A leucine lies exposed on a helix of the regulatory protein RecX from Portibacter, with two phenylalanines nearby and many charged side chains around it. This patch is the target of a 66-residue helical minibinder.

RecX sequence, possibly a single domain: MITEFDIKVEKMRKYCLFADRCHRDVRTKLIKDKIYGDELEQIMAVLIEENFLNEERFAKAFVKGKFKQNKWGKKRIMMELKQRGISPYCIRKGFEEISDEEYWEMARKLYEKKFDLVRETDLYKKRQKVLNYMISKGYEYEVVKEFMG

Starting binder: QSPELIKSLMPFIIELIKKAIKEIAELQEIVASGNGDDNTPYEIEHDTKKLKNHIEHLEKAIKKLQ

Folding the sequences together gives this model.
């Protein structure tokens, strides 16, 4: 016999299959659908147990995507994951997707590309503009300073 | 999970699998034609992980119906 609970879980299985979701995405969707409390937690438990919902998988995909596609530094990626309520454990697992070598190479390439594009004759002002750009992308000052010659 | 709901979910999973295969094939053609960029290998890797996840769910659904 198919219950209302079963129908709700099936809808959420499809929701998780359509795109990778974090716990907050699913909780927000359930609350929007007027599902709260113990029923919400029971649906969450089913989705997690069946691997439709996996916070570590989400964090890894998010980190890799923001780094590779948006060229974000770790500070910006970290801020977004924290805002989504991702645990420190899952955040750490996510950042394991990026080696230190990859991170420094991306930062170096981005710095050099931006430096070549900035039209500023004063070298000090030029470096500051590029630094500000890199900070806005989420790169640490300690990383960027190594390129500022 | 009832057999009725498992059977209804399977076409949805199959459609996602077909979409992922098509997207991967299109990206591979872009690489083969020399039109890819530095992100194209990542896009293929990302879609391949999605495909693997969908296949795992389809396999679980088939096993539940046996």
């Amino acid at each position: 016999m198919i219950t209302e609970f079963d129908i709700k879980v099936e809808k959420m299985r499809k929701y998780c299959l359509f795109a990778d979701r974090c716990h907050r995405d699913v909780r927000t969707k359930l609350i929007k659908d007027k599902i709260y409390g113990d029923e919400l937690e029971q649906i969450m438990a089913v989705l997690i147990e069946e691997n439709f919902l996996n916070e570590e998988r989400f964090a890894k995909a998010f980190v890799k995507g923001k780094f590779k596609q948006n060229k974000w530094g770790k500070k910006r990626i970290m801020m977004e994951l924290k805002q989504r309520g991702i645990s420190p454990y899952c955040i750490r697992k996510g950042f394991e997707e990026i080696s230190d070598e990859e991170y420094w190479e991306m930062a170096r390439k981005l710095y050099e590309k931006k430096f070549d594009l900035v039209r500023e004759t004063d070298l000090y002002k030029k470096r500051q503009k590029v630094l500000n750009y890199m900070i806005s992308k989420g790169y640490e000052y300690e990383v960027v300073k190594e390129f500022m010659g | 999970q009832s057999p009725e709901l498992i059977k209804s979910l399977m076409p949805f999973i199959i459609e996602l699998i077909k979409k992922a295969i098509k997207e991967i094939a299109e990206l591979q053609e872009i690489v083969a034609s020399g039109n890819g960029d530095d992100n194209t290998p990542y896009e293929i890797e990302h879609d391949t992980k999605k495909l693997k996840n969908h296949i795992e769910h389809l396999e679980k659904a088939i096993k539940k119906l046996q």

None of these binders has been made or assayed, so every structure and binding effect is a prediction. Replacements are always in the binder, and target residues are labelled RecX. Each mutant is built on and compared with the template, the best design so far.

The first mutant combines Q1E and S8R. Q1 hydrogen-bonds to RecX E10 and rests against R13, while S8 only grazes that glutamate. The result is a large predicted loss, with no reliable binding mode. A new negative charge may be repelled by RecX E10, or arginine may crowd the interface. The starting design remains the template.

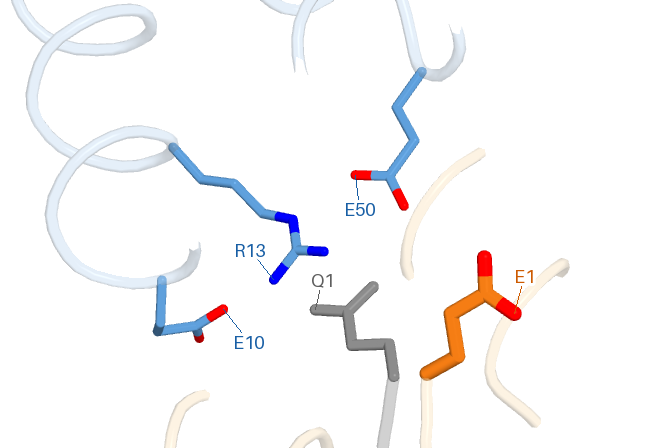
Q1E is overlaid on the template's pose near RecX E10, R13 and E50, with the old side chain gray, the new one orange and target residues blue. Only one of the repeated predictions is pictured each time, with dashes for its possible hydrogen bonds; the text counts only contacts that most of the models share.

F12E comes with E45D. F12 lies against RecX K14 and L17, and E45 forms a salt bridge with RecX K64. Together they are predicted to destabilize the complex severely, leaving its geometry uncertain. Glutamate is probably a poor substitute for an aromatic ring covering a leucine, and aspartate has less reach toward the lysine.

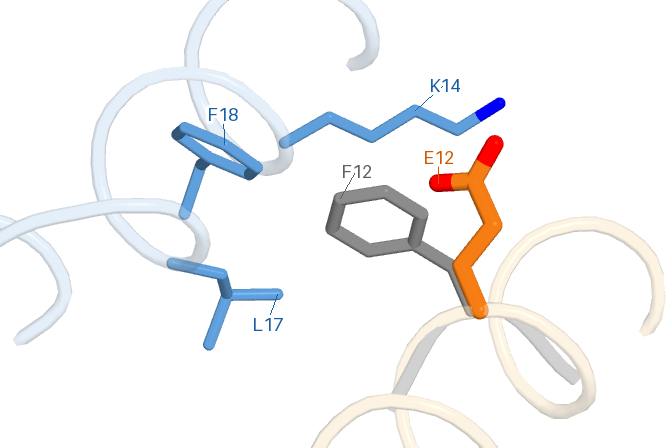
F12E is overlaid beside RecX K14, L17 and F18.

Consider S8A with Y42H. S8 brushes RecX E10, whereas Y42 spreads across RecX K64, G65, K68 and Q69. This pair is expected to reduce affinity sharply, and no dependable placement emerges. Glycine leaves room on a helix for a broad ring, which the smaller histidine may fill poorly, although the lost serine hydroxyl could also matter.

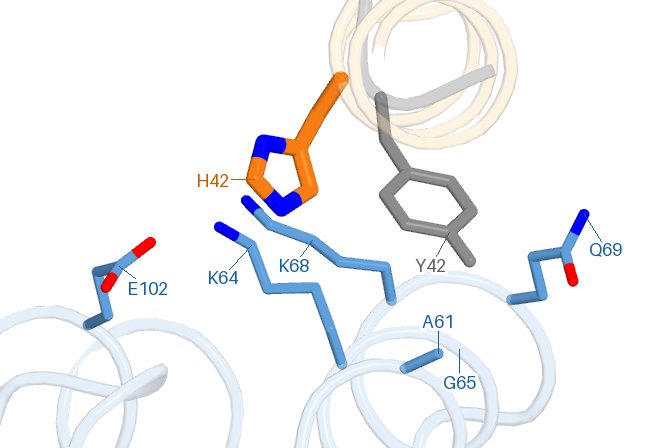
Y42H is overlaid near RecX K64, G65, K68 and Q69.

L5V and L16A shorten two leucines. L5 touches RecX I2, D6 and E10, and L16 touches RecX L17. The changes are expected to hurt badly, and the binder's position becomes unclear. Both remove nonpolar surface, so looser packing is a plausible cause.

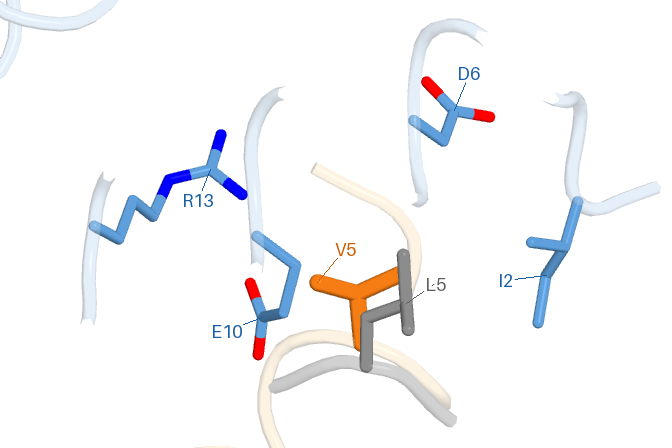
L5V is overlaid among RecX I2, D6, E10 and R13.

E4D and L5R alter neighbors that both contact RecX I2, with L5 also reaching RecX D6 and E10. A large predicted loss follows, without a trustworthy model of the complex. Arginine might seem suited to two acidic residues, but leucine's compact nonpolar shape may matter more here. The shortened side chain at position 4 could contribute too.

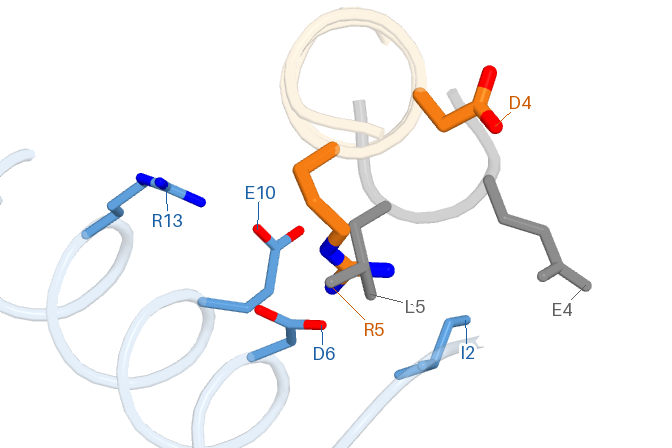
L5R and E4D appear with RecX I2, D6, E10 and R13.

N39I and H57M affect opposite ends of the binder's second helix. N39 hydrogen-bonds to RecX K71, while H57 sits against RecX L17 and F52 and hydrogen-bonds to the backbone of N51. The mutant is predicted to destabilize the complex greatly and has no settled orientation. Neither new side chain is well equipped to keep those hydrogen bonds, which may explain it.

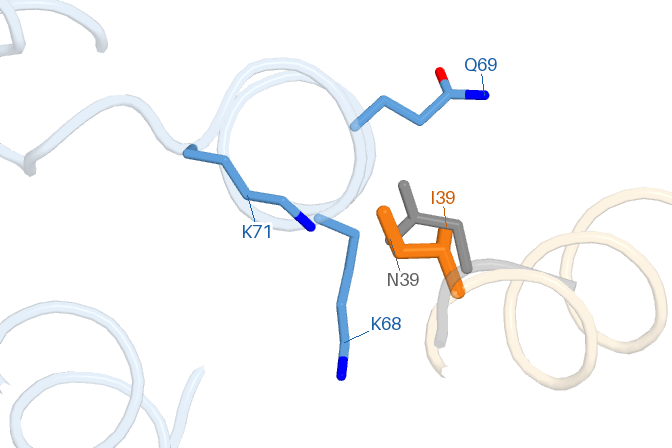
N39I is overlaid near RecX K68, Q69 and K71.

Next come N53L and H54D. N53 hydrogen-bonds to RecX R57, and H54 contacts RecX L17. Affinity is expected to fall steeply, and the docking is unreliable. A carboxylate beside the leucine is a likely burden, since burying charge is costly, but this pair alone cannot separate the two effects.

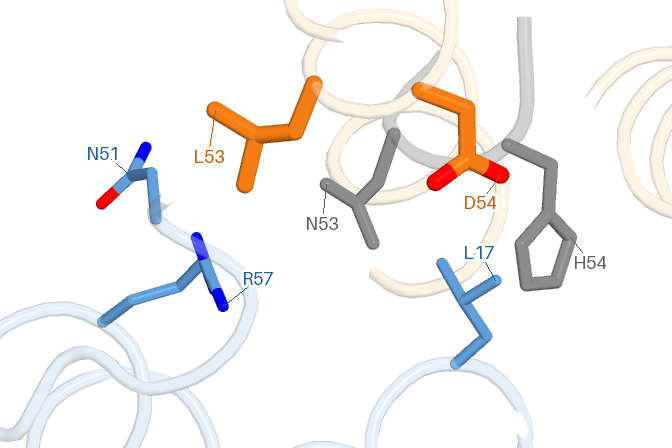
N53L and H54D appear with RecX L17, N51 and R57.

L9E is paired with E45D. L9 nestles among RecX E10, R13, K14, L17 and F52, and E45 bridges to RecX K64. Here too the predicted loss is large, and no convincing complex forms. Despite the basic residues nearby, glutamate would face nonpolar groups and another glutamate. E45D is never tried alone, so its share is unknown.

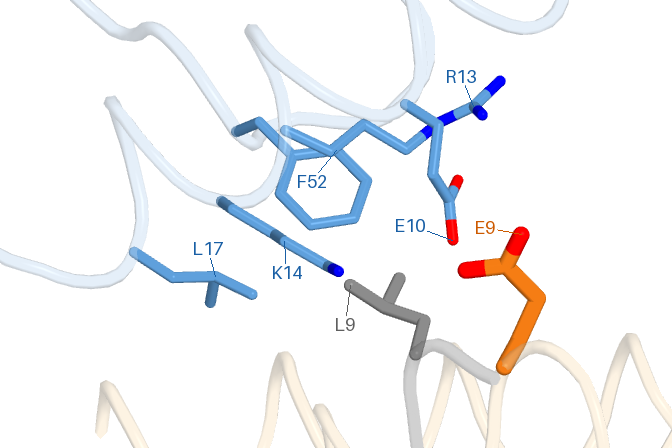
L9E is overlaid among RecX E10, R13, K14, L17 and F52.

M10I and N35K change a first-helix residue and a loop residue, neither in steady contact with RecX. They give a clear predicted gain, and this mutant becomes the template. The new side chains make no lasting contact either. Q1 actually loses its hydrogen bond to RecX E10, E4 its packing on RecX I2, and L9 its packing on RecX R13. The contacts do not explain the gain, which might arise within the binder's own fold.

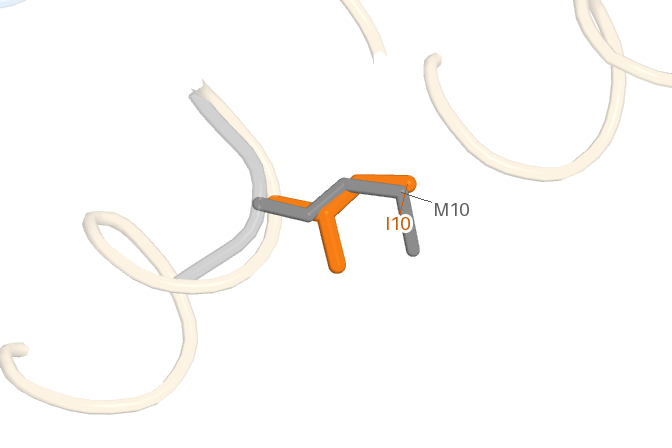
M10I is shown, with no RecX residue close enough to draw.

On this template, L5W and H57Y introduce larger rings. L5 contacts RecX I2, D6 and E10, while H57 fits against RecX L17, N51 and F52 and keeps its backbone hydrogen bond. The pair is expected to hurt greatly, and the model cannot place the binder with confidence. Given the earlier replacements here, these positions may need a particular shape that extra bulk cannot supply.

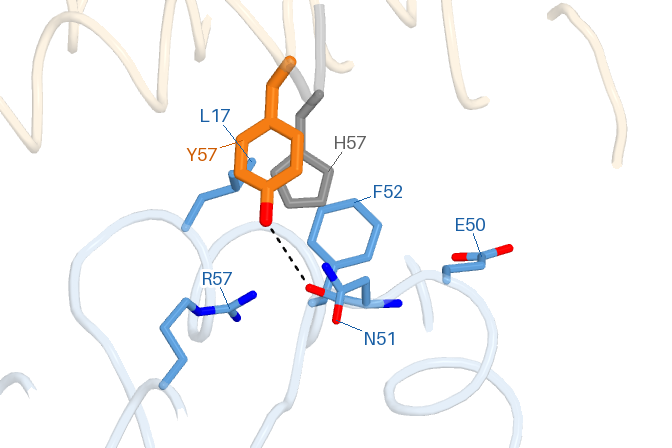
H57Y appears with RecX L17, E50, N51, F52 and R57.

L16E accompanies K64R. L16 leans on RecX L17, and the binder's K64 forms a salt bridge with RecX E50. The combination is predicted to destabilize the complex strongly, leaving its arrangement in doubt. Arginine preserves the positive charge, so the likelier cause is an acid replacing nonpolar cover on the target leucine.

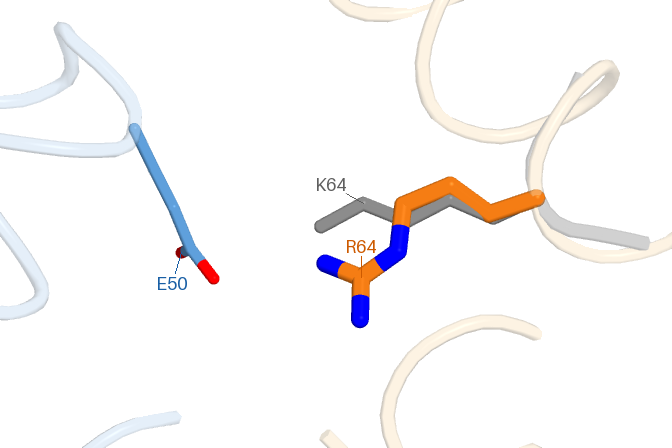
K64R is overlaid beside RecX E50.

Y42N and H57T exchange rings for small polar groups. Y42 covers RecX K64, G65, K68 and Q69, and H57 occupies the spot by RecX L17, N51 and F52. A major reduction in affinity is expected, and no credible binding mode remains. Two separate patches probably lose packing at once.

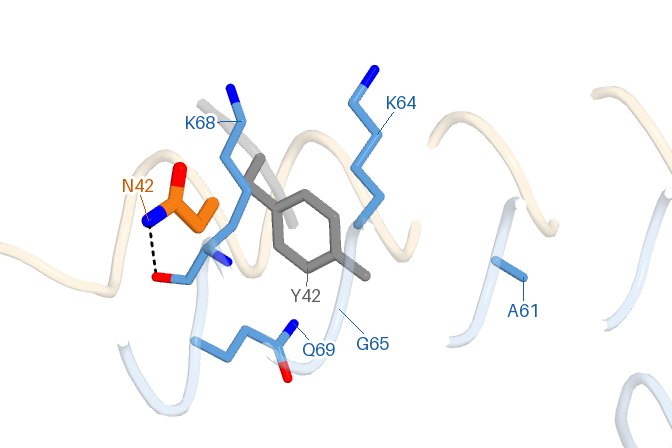
Y42N appears with RecX A61, K64, G65, K68 and Q69.

E4D returns with N39S. E4 now scarcely reaches RecX I2, and N39 still hydrogen-bonds to RecX K71. Although both changes are chemically mild, the predicted loss is large and the binder's placement uncertain. Serine may be too short to reach the lysine, though an effect of aspartate on the first helix cannot be excluded.

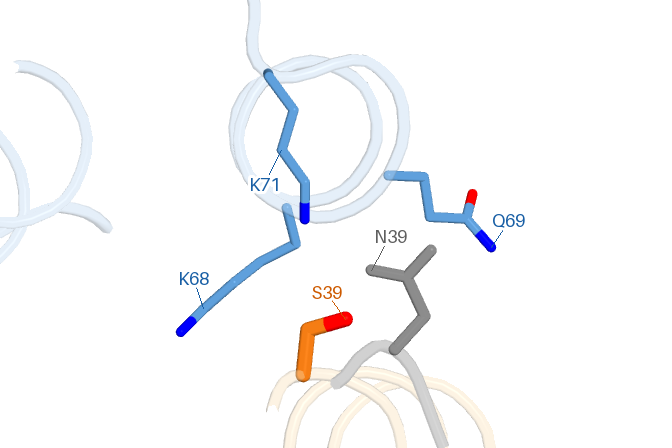
N39S is overlaid near RecX K68, Q69 and K71.

P11A is combined with N53L. P11 has no steady target contact, and N53 hydrogen-bonds to RecX R57. The pair is expected to enhance affinity clearly and becomes the new template, retaining M10I and N35K.

L53 now packs against RecX R57, whose long side chain offers nonpolar surface. A11 stays off the target, but nearby S8 gains a hydrogen bond to RecX K14. L9 gains a backbone hydrogen bond to RecX E10 and trades packing on K14 for R13, while E45 loses its salt bridge. Removing proline may regularize the first helix, though neither replacement can take sole credit. The result also points to H54D as the problem in the earlier N53L mutant.

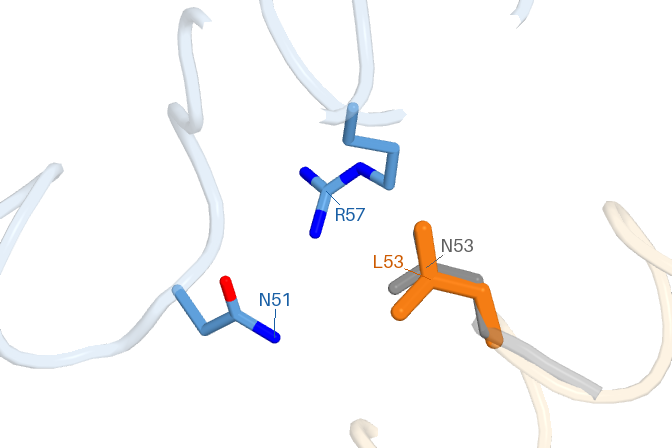
N53L appears with RecX N51 and R57.

I13A and H54M replace two residues that both contact RecX L17. They are predicted to destabilize the complex substantially, and no well-defined pose results. Alanine could leave a gap beside the leucine, while the effect of methionine is hard to judge from this pair.

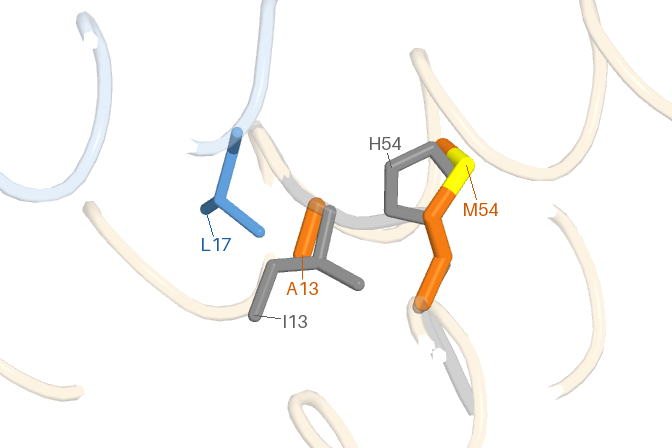
H54M and I13A are overlaid beside RecX L17.

H54M is also tried with P41L. H54 rests on RecX L17, and P41 makes no steady target contact. Predicted binding is essentially unchanged, so the template stays. M54 only skims the leucine and L41 remains off the target, while E45 regains its bridge to RecX K64 and H46 hydrogen-bonds to RecX D20. Methionine appears tolerable, which implicates I13A in the previous loss, unless P41L compensates here.

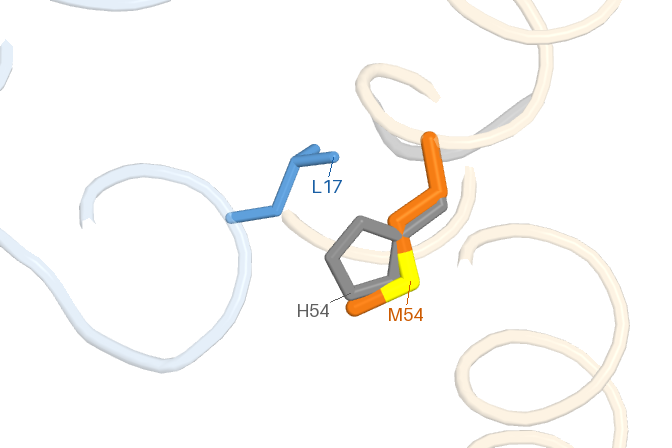
H54M appears beside RecX L17.

K50R and A61Q change two second-helix positions without steady target contacts. The outcome is a large predicted loss. R50 still makes no lasting contact, but Q61 hydrogen-bonds to the backbone of RecX E50 and N51 and packs against F52. The binder shifts, and L9 gains contacts with RecX K14, L17 and F52. However, N39 loses its bond to RecX K71, and Y42 leaves RecX K64 and Q69. New contacts at one end of the helix seem to cost established ones at the other.

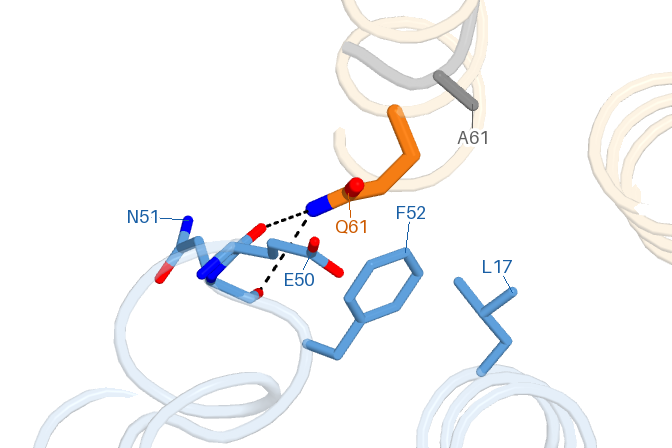
A61Q appears near RecX L17, E50, N51 and F52, with the old binder laid onto the new pose.

The best design overall carries M10I, P11A, N35K and N53L. It has a confidently modelled interface and a large predicted gain over the start.

Final binder: QSPELIKSLIAFIIELIKKAIKEIAELQEIVASGKGDDNTPYEIEHDTKKLKLHIEHLEKAIKKLQ

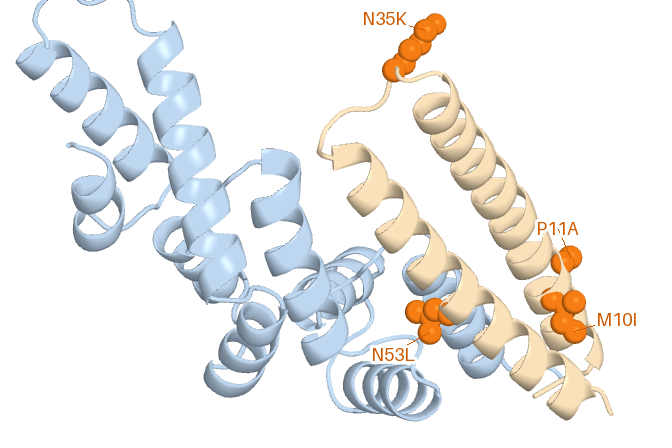
The final complex has RecX in pale blue, the binder in pale orange and the changed side chains as orange spheres.

The predictions favor a binder that surrounds RecX L17 with substantial, uncharged side chains: F12, I13, L16 and H54, with methionine apparently acceptable at 54. They favor leucines at 5 and 9 along the target's first helix, and H57 for both packing and a bond to the RecX N51 backbone. Farther out, they favor the broad Y42 ring over RecX G65, N39 reaching RecX K71, and the binder's K64 pairing with RecX E50. Leucine at 53 suits RecX R57, and alanine at 11 and isoleucine at 10 accompany predicted gains without touching the target.

Because replacements come in pairs, these individual preferences are inferences. The predictions argue against acids around RecX L17, smaller side chains at the main packing positions, extra bulk at 5 and 57, and added contacts that pull the binder away from RecX K64 to K71.